# Designing an antibody against a YdhG-like protein

An arginine on a target loop, within reach of both antibody chains, is the most distinctive residue of this site. The target is a bacterial YdhG-like domain-containing protein, and the binder is an antibody Fv.

Target sequence: MNQDLQEYINTYGADIQNLFTELRKLIFQSVSTEIDKELWAKLPSFYVGKNFIRIIPFKDHINIEASAIMEHKKELDNFKLTPRGMLQLYAHQAIPYNVLQTILKKTLAG

Starting design: VH: QVQLKESGPGLVAPSQSLSITCTVSGFSLTSYSVNWIRQPPGKGLEWLGMIHSDGSTNYNSALKSRLSITKDNSKSQVFLKMNSLQTDDTARYYCARSLGAGSLSSIFQYWGQGTLVTVSA VL: DIQMTQTTSSLSASLGDRVTISCRASHDIDEYLNWYQQKPDGTLKLLIYYASVLESGVPSRFSGSGSGTDYSLTISNLEQEDVATYFCQQSETDELTFGGGTKLEIK

Predicted complex (target, then binder):
């Protein structure tokens, strides 16, 4: 893990750190190609070329930015989407691994 | 090293069209969005629209029918066109480079100096 | 559309003071709140994004806080160079909106 990214995530509570760690693992498991970088503008941002996943942590939730989220909206009906189409995932919620992995794969493939 | 510079007509008559060029350096238009913002004299800031790295656009809904934002990636230029000018379109017009792509396209990291456009009969 | 309100249009303070500038959104903006500084010559600069993340090169005496609809920018140990107008801006939606600005002067 990038050192600046680790320092940034360490400023959050343990439940958000754990959620972030699980999401990061899923992102890396979702591609066969190398992740080019994992930080942009001090924010967790995982790139394959110009394609990216952005993880925005908050006090009690994480917002996930991925271009393929909206085409899987129906499969995410138990979750809140932000006005800009980001997936909101609270620390107490189960991660929707199957649909999220599909979203991450599609997003990073372009 | 990142620079943006607006170049516009200065004075325009009502009902005419405005064309402003934002010339950029120190970054690629294929990696960042560029936003247009205006400020009438003595007033606050109003977002006009943006062009994303992929060439897609978003516009202020109140002005959308009069606005067109285009770019030429190879010339490092972004173009703002606004039709049907009125006197209340008098403002300083700025272009701004985004912090990044996607959600970061809406955060204005580097700004040009702005160019004053006066709409007067 | 989300309206952004800065109820204080101007503020006077002394060198070395701690000042707080407020910004309120009409709807929850989930910390998608950015702060800009406009110097008297019209030059604009990003200070803070996502409510509390400090832009590179911005002095640490600037800080941002808030959540939901209520946000603030704090300047500790006020310096002469901090004379400017400060704007908040929301980026929660695709319709980007600014607060009306707060002009800060040294008395």

Binder residues carry H: for the heavy chain or L: for the light chain, numbered sequentially along each. Target residues, such as that arginine, R84, have no prefix. Nothing is measured in a lab: structures and outcomes alike come from computer prediction.

## CDR-H3 and the neighbouring light chain

The first design makes H:S103→L in CDR-H3, where serine hydrogen-bonds to E65 through side chain and backbone. The prediction is about level with the start, so the change is not kept. Leucine retains the backbone bond and lies against E65, R84 and M86, perhaps an even trade of polar contact for packing.

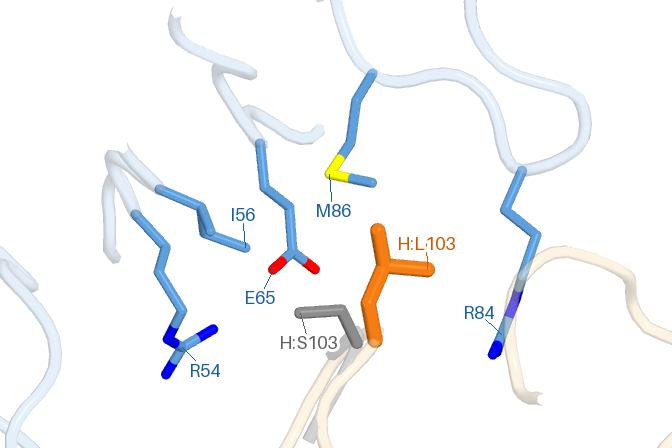
H:S103→L near E65, R84 and M86, with the old side chain gray, the new one orange and target residues blue. Only one of the repeated predictions is pictured each time, with dashes for its possible hydrogen bonds; the text counts only contacts that most of the models share.

Next, H:L104→N replaces a leucine resting on R54, and L:Y49→D replaces a framework tyrosine that touches A41 and bonds to its backbone. The design comes out far behind in the prediction. It has no reliable modelled placement, so lost packing from these larger side chains is only a guess at the cause.

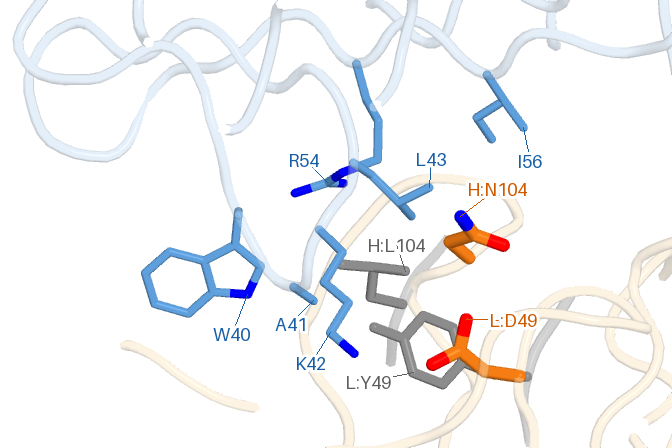
H:L104→N and L:Y49→D laid onto the earlier pose, near A41, L43 and R54.

L:Y49→S alters the same A41 contact, together with L:D30→T in CDR-L1, where aspartate touches F58 and hydrogen-bonds to H61, N63 and Q88. The modelled interaction gets weaker. Serine finds no steady partner and threonine only grazes the target, so either loss could be responsible.

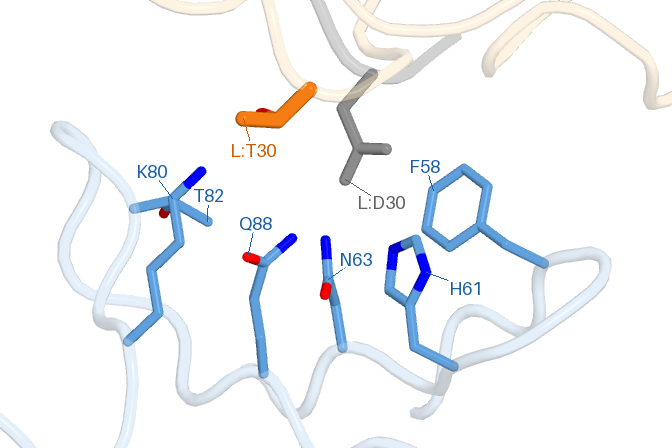
L:D30→T among F58, H61, N63 and Q88.

H:G102→K adds a side chain where glycine skims F52, E65 and R84, while L:E92→M replaces a CDR-L3 glutamate lying against P83. This design is expected to be a weaker binder than the start. Methionine keeps the P83 contact. Lysine reaches F52 as H:A101 loses it, suggesting competition for that ring.

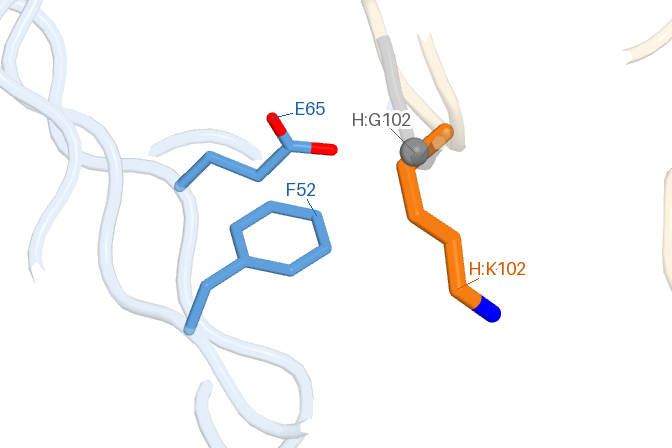
H:G102→K beside F52 and E65.

L:D30→N removes the charge facing F58, H61, N63 and Q88, and L:E92→D shortens the side chain on P83. The pair comes out ahead in the prediction and becomes the best design so far. L:D92 stays on P83, while L:N30 bonds to K80 and touches T82. Nearby, L:D28 gains a salt bridge to K80, L:E31 a hydrogen bond to H61, and L:S91 a backbone bond to R84. This rearranged polar network may explain the gain, though neither change is isolated.

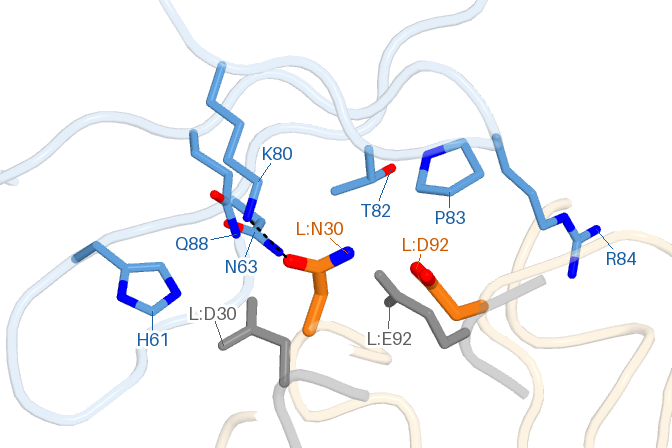
L:D30→N and L:E92→D with H61, K80, T82, P83 and R84.

## Around the target's aromatic residues

H:L99→F changes a CDR-H3 residue that touches A41 and bonds through its backbone to W40, while H:S106→N replaces a hydrogen-bond partner of R84. The modelled interaction gets much weaker. Phenylalanine preserves the leucine's contacts, but asparagine hardly reaches R84. H:A101 also loses its bond to R54, and L:Y49 its packing against A41 and L43, so added bulk may be displacing neighbours.

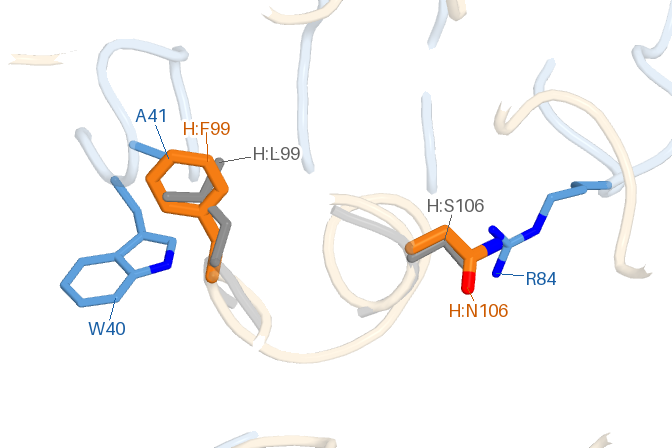
H:L99→F and H:S106→N with W40, A41 and R84.

H:A101→I replaces an alanine that touches F52 and bonds through its backbone to R54. With it, H:G102→Q replaces the glycine skimming F52, E65 and R84. The design is expected to be a much weaker binder. Both new side chains meet F52, but the R54 bond disappears, possibly because crowding shifts the backbone.

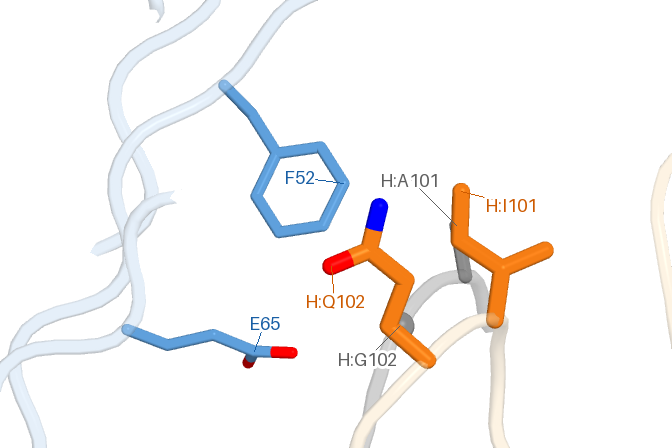
H:A101→I and H:G102→Q beside F52 and E65.

In CDR-L1, L:Y32→D removes a tyrosine that covers I56 and M86 and hydrogen-bonds to N63. The modelled interaction gets stronger, and the change is carried forward. Aspartate holds no steady contact, so its own interactions do not explain this. L:N30 gains a bond to Q88 and L:Y50 reaches F58, suggesting that neighbours settle better without the ring.

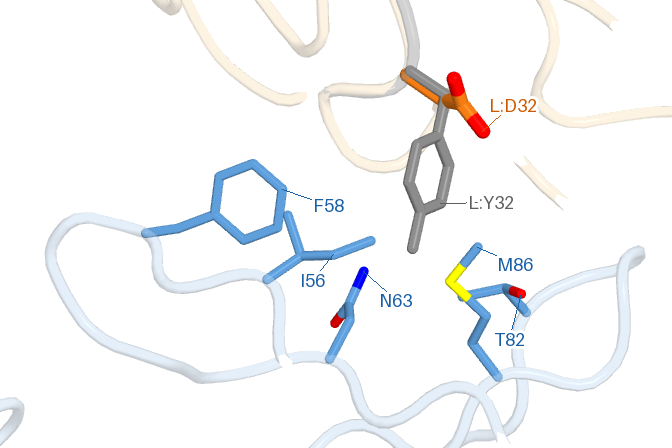
L:Y32→D near I56, F58, N63 and M86.

H:A101→P, at the alanine contacting F52 and R54, is combined with H:S103→L, at the serine bonded to E65. This is expected to be a stronger binder and becomes the best design so far. Proline nestles among W40, Y47 and F52 with the R54 backbone bond intact, and leucine again covers E65, R84 and M86. Proline's compact ring suits aromatic faces and may steady the loop. It is the likelier contributor, since leucine alone makes little difference in the starting background, but a joint effect is possible.

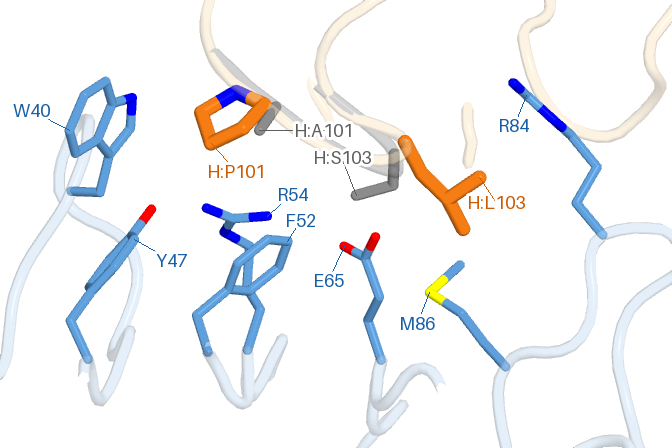
H:A101→P and H:S103→L with W40, Y47, F52, R54, E65, R84 and M86.

## CDR-H3 over R54 and E65

H:L104→F enlarges the residue resting on R54, and H:S105→A trims a serine that brushes R84. The pair comes out behind in the prediction. Phenylalanine adds contacts with W40 and L43, while alanine has no lasting partner. The contacts do not explain the loss, but they show that touching more of the target need not help.

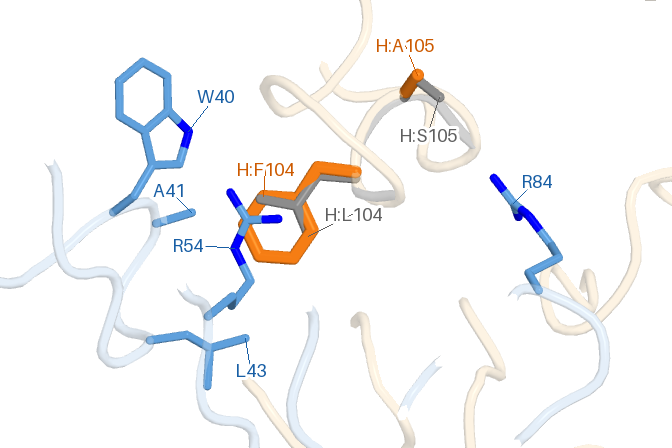
H:L104→F and H:S105→A near W40, L43, R54 and R84.

H:L103→V shortens the leucine covering E65, R84 and M86. The modelled interaction is essentially unchanged, and leucine stays. Valine covers the same residues, and both it and H:G102 gain backbone bonds to R84, while H:P101 leaves Y47. These shifts may cancel.

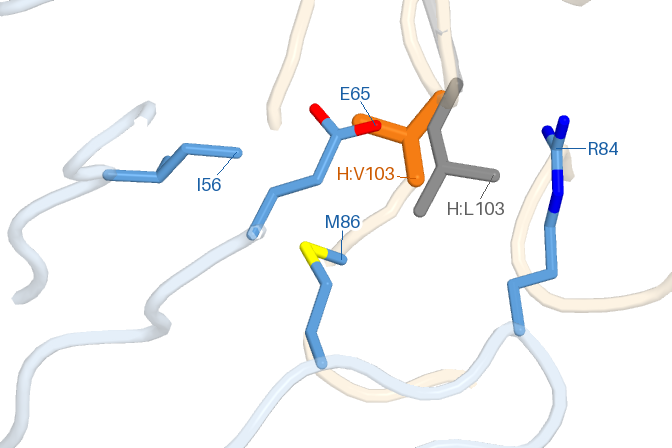
H:L103→V against E65, R84 and M86.

## The light-chain loops and their border with CDR-H3

L:Y50→D replaces the CDR-L2 tyrosine spanning L43, I56 and F58, and L:S91→F changes a CDR-L3 residue whose backbone bonds to R84. The design is expected to be a weaker binder. The backbone bond survives, but aspartate reaches only I56. A short, charged group probably suits this nonpolar patch poorly.

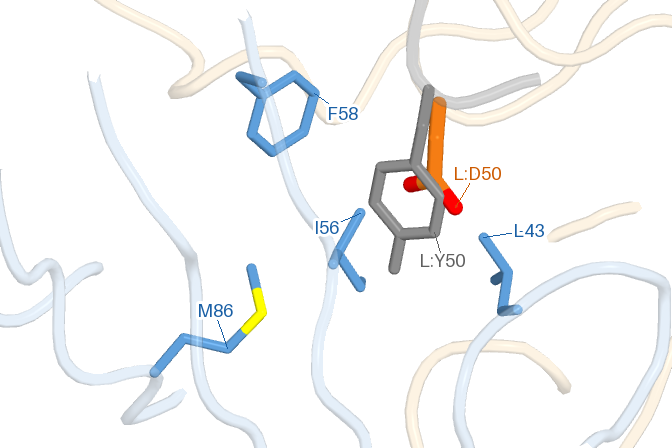
L:Y50→D with L43, I56 and F58.

L:Y50→R puts the opposite charge on that patch, alongside H:S105→L at the serine brushing R84. This comes out far behind in the prediction. Leucine still only grazes R84 and arginine keeps just I56, while H:P101 loses Y47 and L:N30 loses Q88. The missing aromatic ring is again a plausible cause, though it is not isolated.

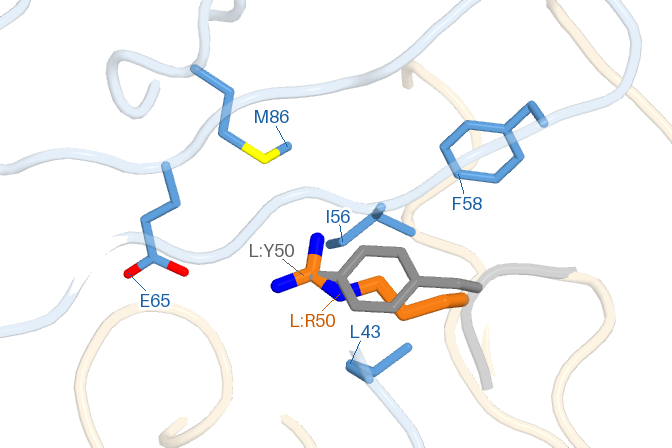
L:Y50→R near L43, I56, F58 and E65.

L:N30→I replaces the asparagine that bonds to K80 and Q88 and touches T82, while L:S56→A alters a faint CDR-L2 contact with K42. The modelled interaction gets weaker. Alanine remains peripheral, and isoleucine keeps only T82. Its inability to form side-chain hydrogen bonds is the likely cost.

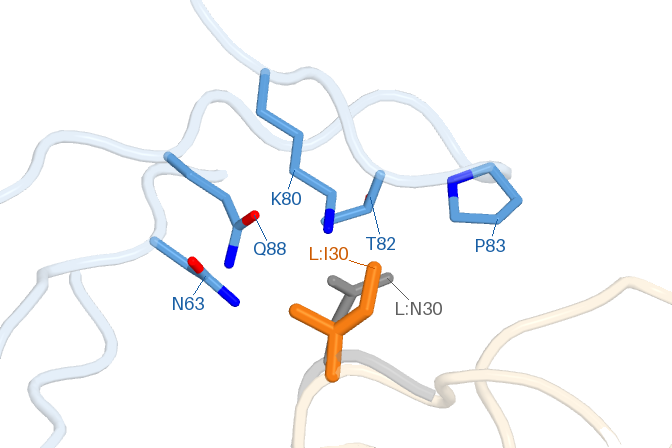
L:N30→I among K80, T82 and Q88.

L:E31→Y changes a glutamate that lies on F58 and bonds to H61, and L:T93→E changes a threonine against P83. The design falls behind in the prediction. Tyrosine touches F58 and H61 without the hydrogen bond, and the new glutamate only skims P83 and R84. L:N30 also loses Q88 and L:Y50 loses F58, suggesting a looser light-chain fit.

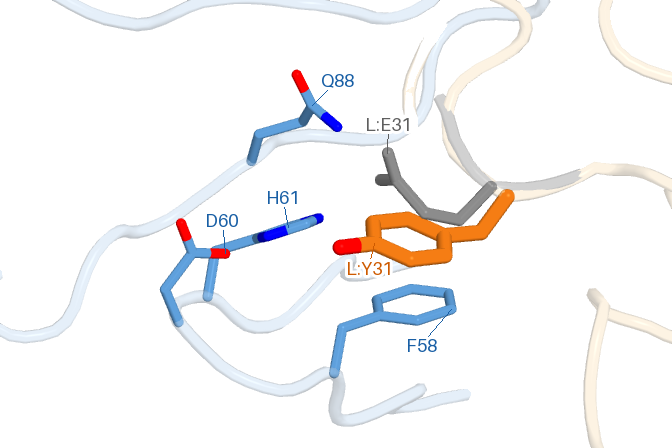
L:E31→Y beside F58, H61 and Q88.

H:G102→D and L:D32→S alter marginal contacts, the glycine's with F52 and E65 and the aspartate's with M86. A weaker binder is expected. Serine stays marginal, but H:D102 meets F52 and brings negative charge close to E65, while H:P101 loses Y47 and its R54 bond. Repulsion and crowding may both contribute.

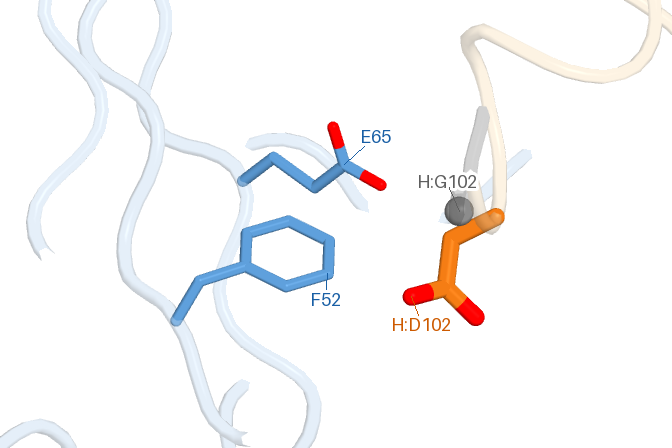
H:G102→D beside F52 and E65.

H:S106→L replaces the serine bonded to R84, and L:T93→K the threonine on P83. The prediction is about even with the best design so far, and neither change is kept. Leucine rests against R84 and lysine against P83. L:D94 loses its salt bridge to R84 and L:N30 its bond to Q88, but new backbone bonds from L:D92 and L:D94 to R84 may compensate.

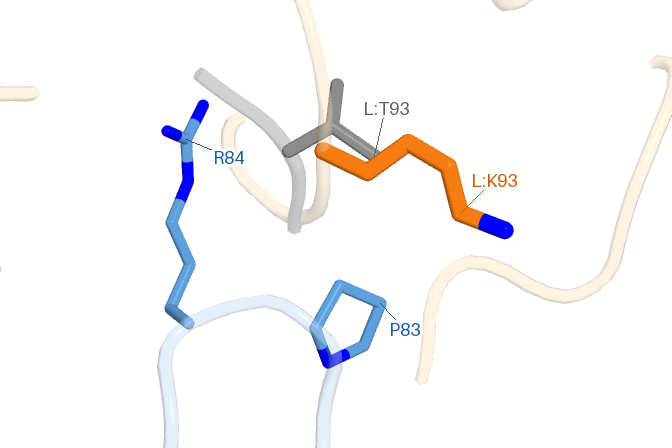
L:T93→K near P83 and R84.

## The whole interface

The overall best design carries H:A101→P, H:S103→L, L:D30→N, L:Y32→D and L:E92→D. It comes out far ahead of the start in the prediction, with a confidently modelled interface.

Final design: VH: QVQLKESGPGLVAPSQSLSITCTVSGFSLTSYSVNWIRQPPGKGLEWLGMIHSDGSTNYNSALKSRLSITKDNSKSQVFLKMNSLQTDDTARYYCARSLGPGLLSSIFQYWGQGTLVTVSA VL: DIQMTQTTSSLSASLGDRVTISCRASHDINEDLNWYQQKPDGTLKLLIYYASVLESGVPSRFSGSGSGTDYSLTISNLEQEDVATYFCQQSDTDELTFGGGTKLEIK

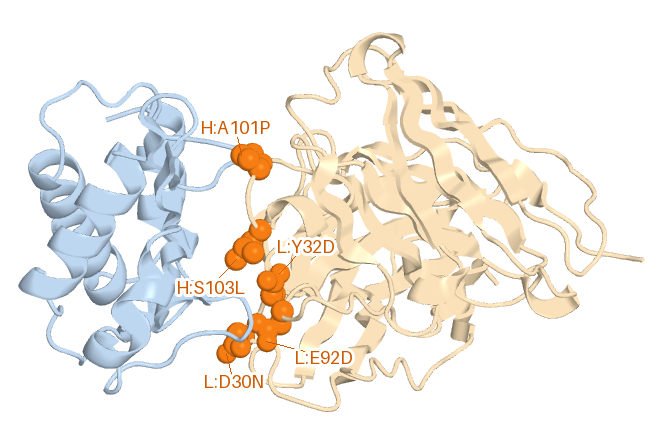
The final complex, with the target pale blue, the binder pale orange and side chains that differ from the start as orange spheres.

In CDR-H3, the predictions favor a compact proline at H:101 among W40, Y47 and F52, with backbone bonds from H:L99 to W40, H:P101 to R54 and H:L103 to E65. Leucine and valine serve about equally at H:103, and leucine remains the preferred choice at H:104, over R54.

On the light chain, they favor tyrosines at L:49 and L:50 across A41, L43, I56 and F58, and polar side chains at L:28, L:30 and L:31 facing K80, Q88 and H61. At L:32, aspartate does better than tyrosine despite touching less. R84 is held by H:S106, L:D94 and the backbone of L:S91, although another arrangement around it fares similarly.

The predictions argue against replacing H:G102, enlarging H:101 to isoleucine, putting charge at L:49 or L:50, or giving up hydrogen bonding at L:30 and L:31. These cautions all come from paired changes, so each is an inference about the individual position.